# A nanobody against a psyllid elongation factor 1 epsilon-1-like protein

The target is eukaryotic translation elongation factor 1 epsilon-1-like isoform X1 from Psyllidae, or possibly one domain of it: MALNFIEQNVTKYFNISNQQYSTITNSNDIKPLKTENLYLWKLFQAISSANVKRSDILWSSKEEEFLIKQWIEYTNSHILHASVSQVTSHVLNELNQVFSKQSFLVADRFTLADVFMYYSLISVFKELTLQSKEKHQHVSRWFNHVQSLPEVRLGNPVVLFSKTPLYSGSSH

The starting binder is a nanobody (VHH): QVQLVESGGGLVQPRGSLRLSCAASGFISDIYLQSWYRQAPGKEREMVSTILVAIGMTNYSDSVKGRFTISRDNAKNTVYLHMNSLKPEDTAVYYCNARTRRDNPWGQGTQVTVSS

Structure prediction before any mutation:
Amino acid sequence: MALNFIEQNVTKYFNISNQQYSTITNSNDIKPLKTENLYLWKLFQAISSANVKRSDILWSSKEEEFLIKQWIEYTNSHILHASVSQVTSHVLNELNQVFSKQSFLVADRFTLADVFMYYSLISVFKELTLQSKEKHQHVSRWFNHVQSLPEVRLGNPVVLFSKTPLYSGSSH
Amino acid sequence: QVQLVESGGGLVQPRGSLRLSCAASGFISDIYLQSWYRQAPGKEREMVSTILVAIGMTNYSDSVKGRFTISRDNAKNTVYLHMNSLKPEDTAVYYCNARTRRDNPWGQGTQVTVSS
């Protein structure tokens, strides 16, 4: 059972083993609707069902769940299933407007929505010029902050946002 | 501060349609999220639909998905809830809500009654 890039990073971030993930996703009684994205549905079931390490970034209310899932659906359709040029020409501008008004995707706290968005944007930000990163100053600030959080980046490369390398003692 | 005023509620027959409006005034440039909620008699208030102002992205609760549509007229600073295929269980007071950097204002509510 091969996991895609998002599944690999998200399950590792939550300390969900491949065995736990397979067991949870294969044994659920509830099936997704025909129009739902199957791998996202499986991932949500695994996160919700497992006794996960990072439960503080999940939702604590149905309102939060609704908003977080809305952002994950946006990420899937507008970033993961879009060309790099569509992302760089449209999506980054939209995200820059969002982050001009808020620190995280769901208001004022780091959530699962930010985790999904971060992993989805790594390949995009790796290819951006420094000038383009500066043009999109708000989403760049958010990305740089998220990659500096404990255990978020995992084995993924550091994306640079200045000519001077990122320094380690002043993130946050 | 932001002020919200709902209108458009009323009595409607099953499978009928209705359009609710929520007009916003004040520091409307600070609004980043607008939502519709409803509260049926004896039940908790529940989220119905949201729209993210900056990008126009919408979402819906499972109970209304496919039947309700949220939209926003930026020029009028008004959010709409287009309700189709109405059912008796849609009977509730409908509230609009906004989120800003400073506050989370609510409208006064508008009654929707679907006859049984």

The site combines a helical face and adjoining loops. On the target, one helical stretch presents E63, F66, L67, Q70, W71 and Y74, and another runs from E94 to K101, while Q102, S103, A107 and D108 lie in loops. Residues are numbered sequentially along each chain, without an antibody numbering scheme.

Every structure and outcome here comes from computer prediction, with no laboratory measurement behind it. Each variant carries one mutation and is compared with the parent sequence, the best design up to that point.

## CDR2 and CDR1 across the site

The mutation M57->F, in the binder's CDR2, is predicted to impair binding. In the parent sequence, M57 lies against the target's Q70, W71 and Y74, and its backbone hydrogen-bonds to Q70. With phenylalanine, no reliable binding pose emerges. An aromatic ring might seem a natural partner for this patch, but it probably cannot follow the surface as flexible methionine does.

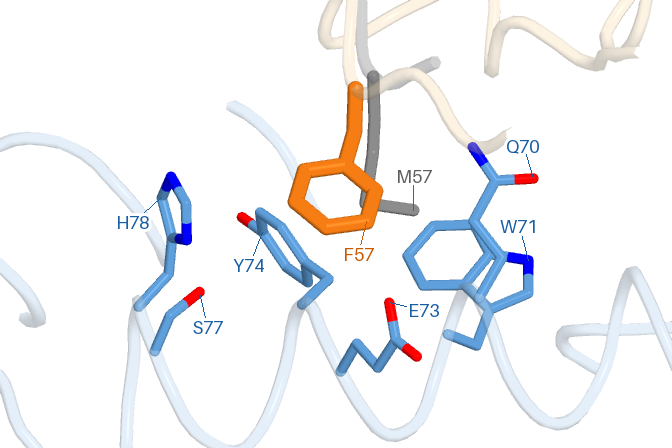
M57->F near the target's Q70, W71 and Y74, with the old side chain in gray, the new one in orange and target residues in blue. In every panel, a dashed line is a polar contact in that particular model; the description keeps to bonds found in a majority of the models.

In CDR1, L33->I is computed to be unfavorable. Both side chains rest on the target's L67, and the variant even adds a contact between binder M57 and target E73. The contacts therefore do not explain the loss, although branching closer to the backbone may fit less comfortably here.

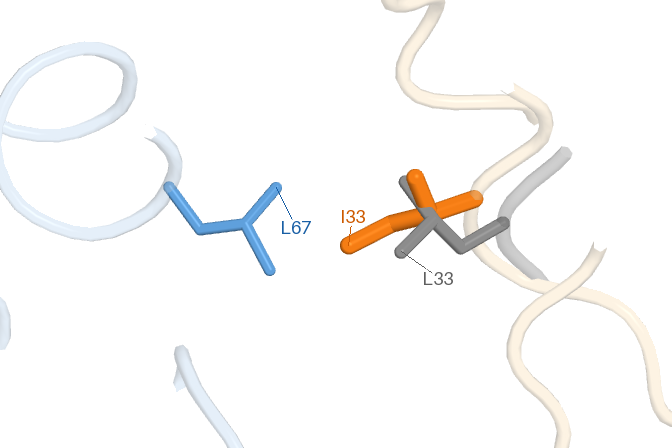
L33->I beside the target's L67.

Next door, Y32->A is predicted to weaken binding greatly. The binder's tyrosine leans on Q102 in the target's loop, and once it is cut back to a methyl group, the complex cannot be modelled with confidence. The ring likely supplies needed contact surface, and it may also help CDR1 hold its shape.

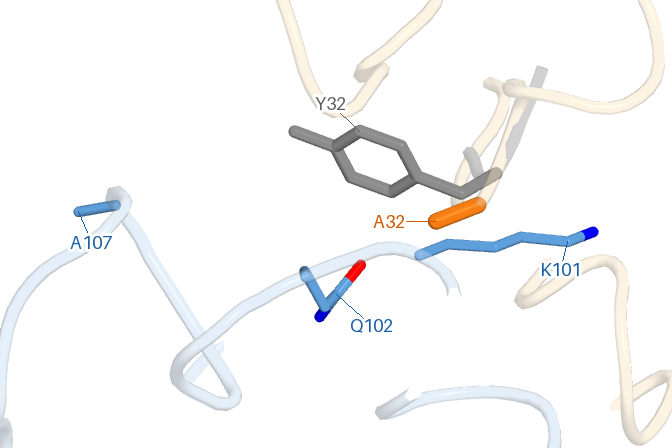
Y32->A with the target's K101, Q102 and A107.

## CDR2 along the target's helices

The variant L52->Q is predicted to improve binding. Leucine sits against the target's Q70 and W71, whereas glutamine keeps the W71 contact and forms a hydrogen bond to Q102. Nearby, binder I55 shifts from target Y74 to V98. An amide seems well suited to this spot, where an aromatic surface is bordered by polar groups. This variant becomes the parent sequence.

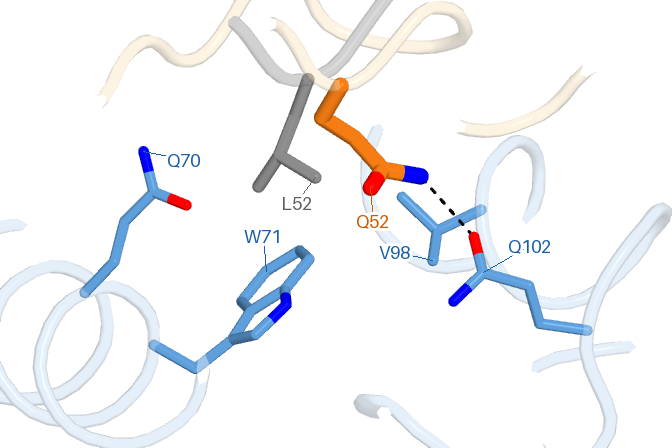
L52->Q among the target's Q70, W71, V98 and Q102.

For I55->E, the computed effect is strongly unfavorable. The binder's isoleucine nestles among the target's W71, E94 and V98, and the glutamate variant has no dependable pose. A likely reason is that it brings a negative charge into largely nonpolar surroundings, close to the like charge of E94.

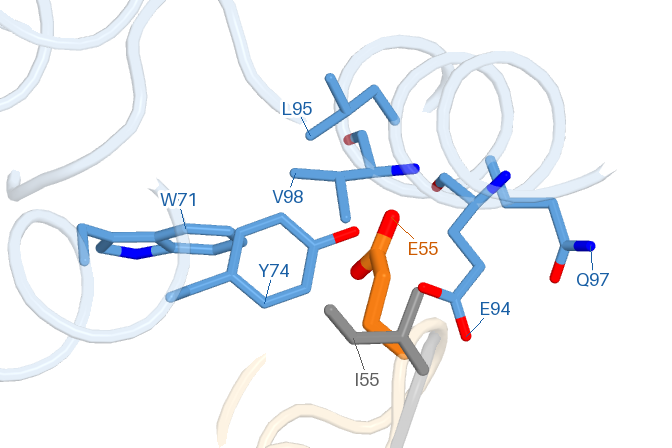
I55->E, overlaid on the parent sequence's pose, with the target's W71, Y74, E94 and V98.

T50->W is predicted to impair binding severely. In the current parent sequence, T50 contacts the target's L67, and tryptophan reaches both F66 and L67. Elsewhere, binder Y32 gains target A107, binder I55 trades V98 for Y74, and binder N59 loses Q70. The large ring may be forcing its neighbors to rearrange, a reminder that touching more residues need not mean fitting better.

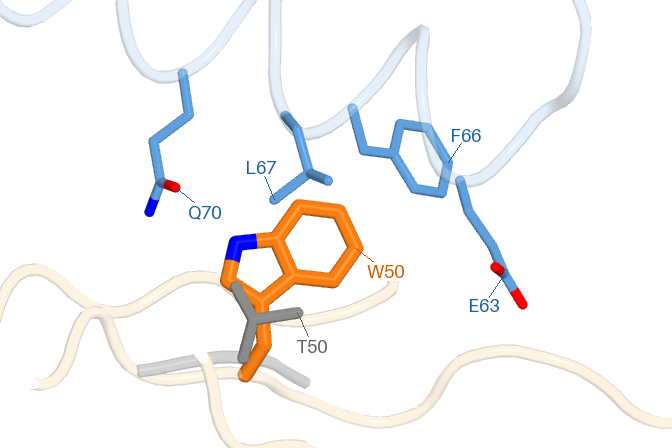
T50->W facing the target's E63, F66, L67 and Q70.

## Around the target's K101 and Q70

In CDR3, R101->K leaves predicted binding essentially unchanged. The binder's arginine hydrogen-bonds to the backbone of the target's S100 and K101 and also rests against K101. Lysine keeps only the packing, while binder I55 moves from target V98 to Y74. Those hydrogen bonds apparently add little, perhaps because water can satisfy the same groups. The parent sequence keeps its arginine.

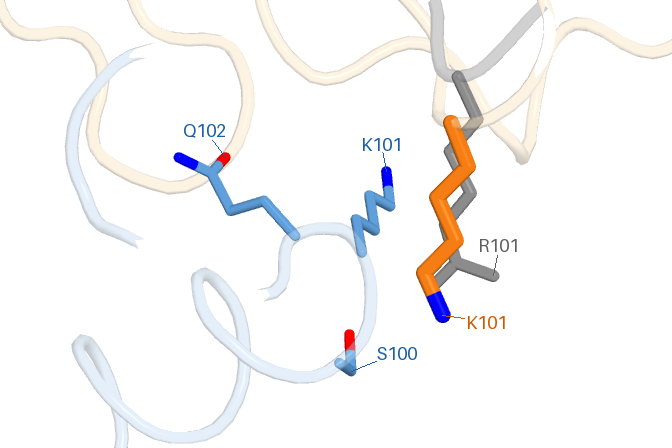
The binder's R101->K beside the target's S100, K101 and Q102.

The CDR1 mutation I31->D is predicted to weaken binding sharply. Isoleucine only grazes the target's K101, yet the aspartate variant yields no trustworthy pose. So slight a contact cannot account for this result. The nonpolar side chain may instead help organize the binder's own loop.

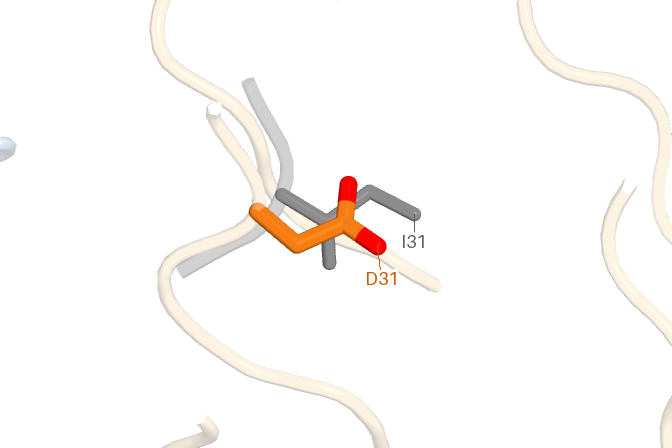
I31->D, overlaid on the parent sequence's pose, with no target residue close enough to be drawn.

Back in CDR2, M57->N is computed to be highly unfavorable. Methionine covers the target's Q70, W71 and Y74, and with asparagine the binder's placement becomes uncertain. A short polar amide probably lacks both the reach and the nonpolar surface to cover the two aromatic rings.

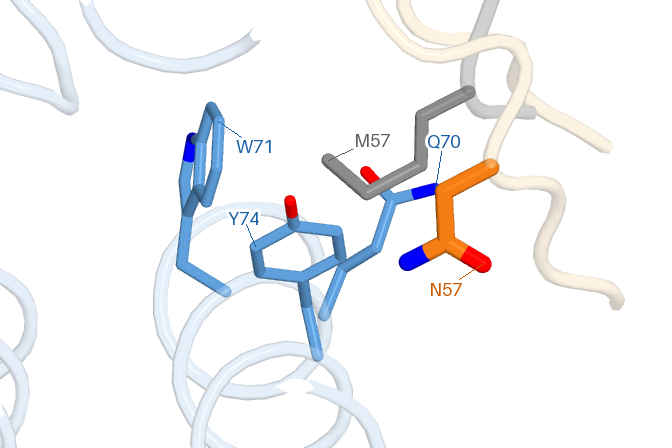
M57->N with the target's Q70, W71 and Y74.

R101->N makes no appreciable difference to predicted binding. Asparagine gives up the arginine's hydrogen bonds to the target backbone and merely brushes K101, while binder I55 picks up target Y74. In this parent sequence, neither a positive charge nor a long side chain seems necessary at binder position 101. The mutation is not retained.

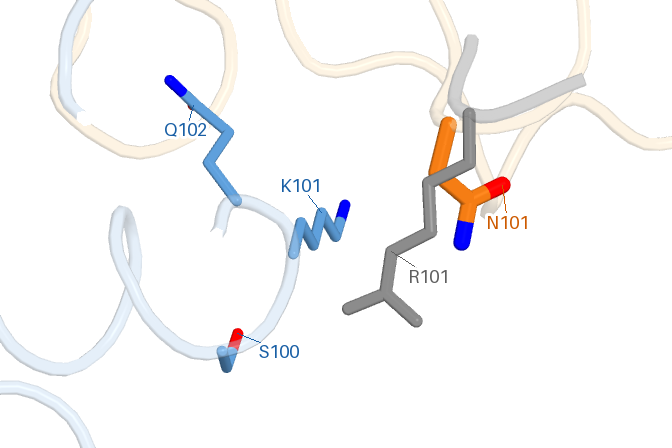
The binder's R101->N near the target's S100, K101 and Q102.

The CDR2 variant T58->H is computed to be neutral. Threonine and histidine alike make only glancing contact with the target's Q70, and binder I55 again gains Y74. The side chain at position 58 probably has little part in the interface, and the parent sequence stays as it is.

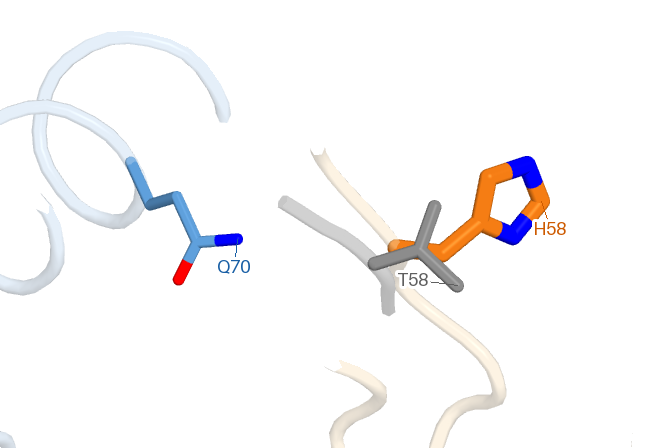
T58->H near the target's Q70.

## The tip of CDR2

A54->V is predicted to strengthen binding. The binder's alanine touches the target's Q97 and V98, and valine keeps both while extending to K101. The interface also resettles: binder Q52 gains a hydrogen bond to target Q70, and binder I55 exchanges V98 for Y74, while binder M47 and N59 lose their packing on E63 and Q70, respectively. The added methyl groups plausibly fill spare room beside V98 and the hydrocarbon stem of K101. The mutation joins Q52 in the new parent sequence.

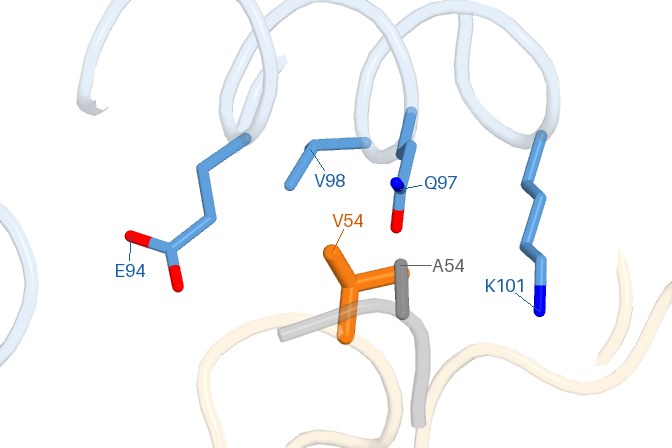
A54->V with the target's E94, Q97, V98 and K101.

At the adjacent position, I55->V is computed to be favorable. Valine meets the same target residues as isoleucine, namely W71, Y74 and E94, so the contacts alone do not explain the gain. It preserves the branched, nonpolar character that glutamate lacks, and being a carbon smaller, it may sit more easily beside the binder's V54. This mutation is carried forward too.

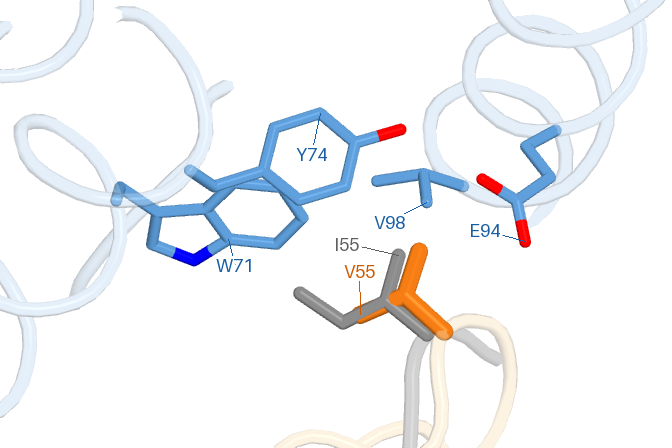
I55->V among the target's W71, Y74, E94 and V98.

M57->H is predicted to impair binding drastically. Methionine still spans the target's Q70, W71 and Y74 in the parent sequence, whereas the histidine variant cannot be placed reliably. Phenylalanine, asparagine and histidine differ in polarity, but each branches into a rigid, flat group. Their shared outcome suggests that this patch prefers a slender, flexible, nonpolar chain.

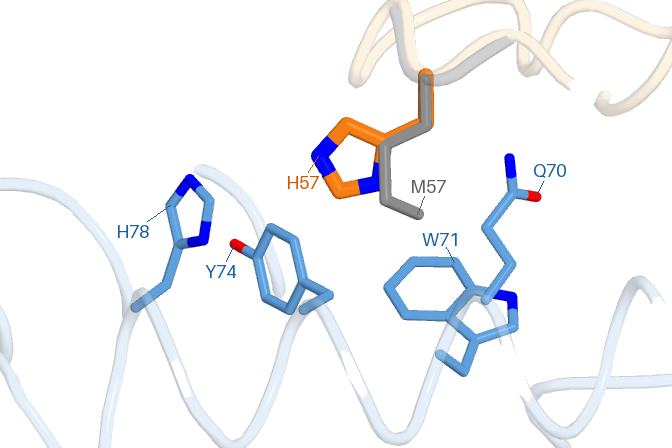
M57->H, overlaid on the parent sequence's pose, with the target's Q70, W71, Y74 and H78.

## Backbone contacts at K101 and Q70

With I31->Q, binding is predicted to weaken. The backbone of binder residue 31 now hydrogen-bonds to the target's K101, and it does so with either side chain, leaving the loss unexplained by contacts. Glutamine and aspartate are both polar, so both results fit the idea that isoleucine's nonpolar bulk supports CDR1.

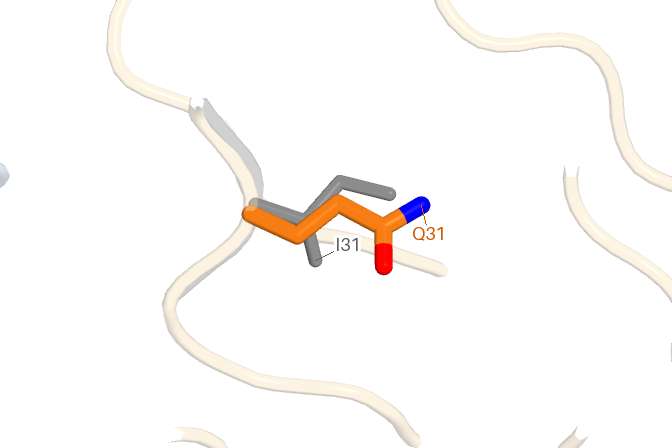
I31->Q, with no target residue near enough to be shown.

The mutation R101->I is computed to be unfavorable. The binder's arginine hydrogen-bonds to the backbone of target K101, whereas isoleucine loses that bond and lies against D108. Lysine and asparagine are tolerated without the bond, albeit in an earlier parent sequence, so its loss is an unlikely sole cause. More plausibly, a branched nonpolar group suits this polar, charged neighborhood poorly.

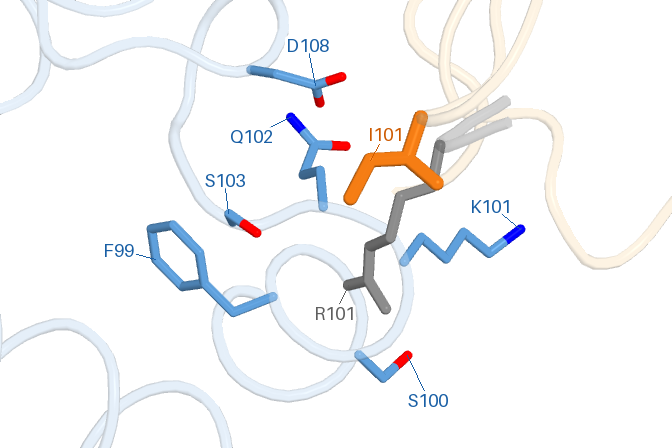
The binder's R101->I near the target's S100, K101, Q102 and D108.

T58->I has no real effect on predicted binding. Binder residue 58 now hydrogen-bonds to the target's Q70 through its backbone, which isoleucine does just as threonine does. Together with the histidine variant, this suggests considerable freedom in the choice of side chain. The parent sequence keeps T58.

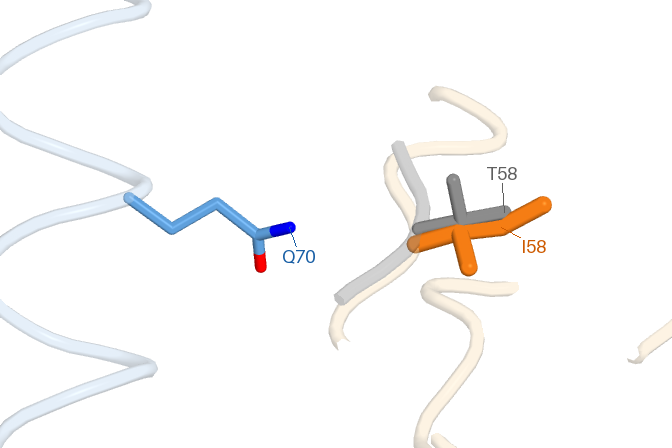
T58->I beside the target's Q70.

## The interface as a whole

The best design combines L52->Q, A54->V and I55->V, all in CDR2. Its interface is modelled with confidence, and it is predicted to bind far better than the starting nanobody.

Its sequence is: QVQLVESGGGLVQPRGSLRLSCAASGFISDIYLQSWYRQAPGKEREMVSTIQVVVGMTNYSDSVKGRFTISRDNAKNTVYLHMNSLKPEDTAVYYCNARTRRDNPWGQGTQVTVSS

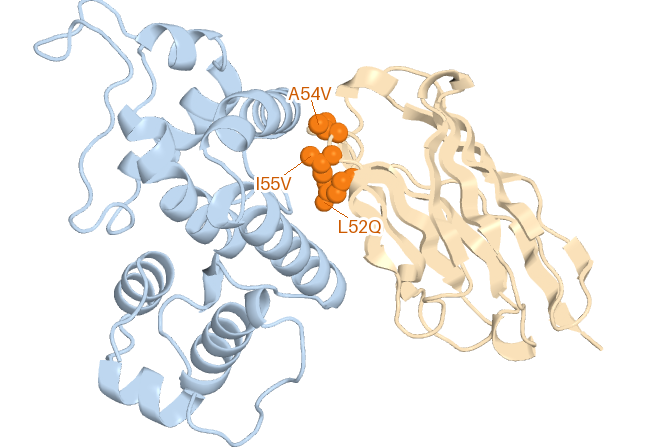
The whole final complex, with the target in pale blue, the binder in pale orange and the side chains that differ from the start as orange spheres.

The predictions favor a binder whose CDR2 fits closely against the target's helices. At binder position 52 they favor glutamine, which in the final model rests on W71 and hydrogen-bonds to Q70. They favor valine at 54, against Q97, V98 and K101, and again at 55, against W71, Y74 and E94. At 57, flexible methionine over Q70, W71 and Y74 is preferred to every replacement tried.

In CDR1, the predictions favor nonpolar I31, aromatic Y32 against the target's K101 and Q102, and L33 against L67. The binder's framework residues Y37 and M47 meet target E63 and F66, though their importance is untested. Binder position 58 tolerates varied side chains, and position 101 accepts the polar ones tried.

What the predictions disfavor is a bulky ring at binder position 50, a negative charge at 55, rings or a short amide at 57, polar residues at 31, a truncated side chain at 32, and isoleucine at 33 or 101. Overall, they favor modest adjustments of shape against this target's nonpolar surfaces, with polar groups placed where they can find partners.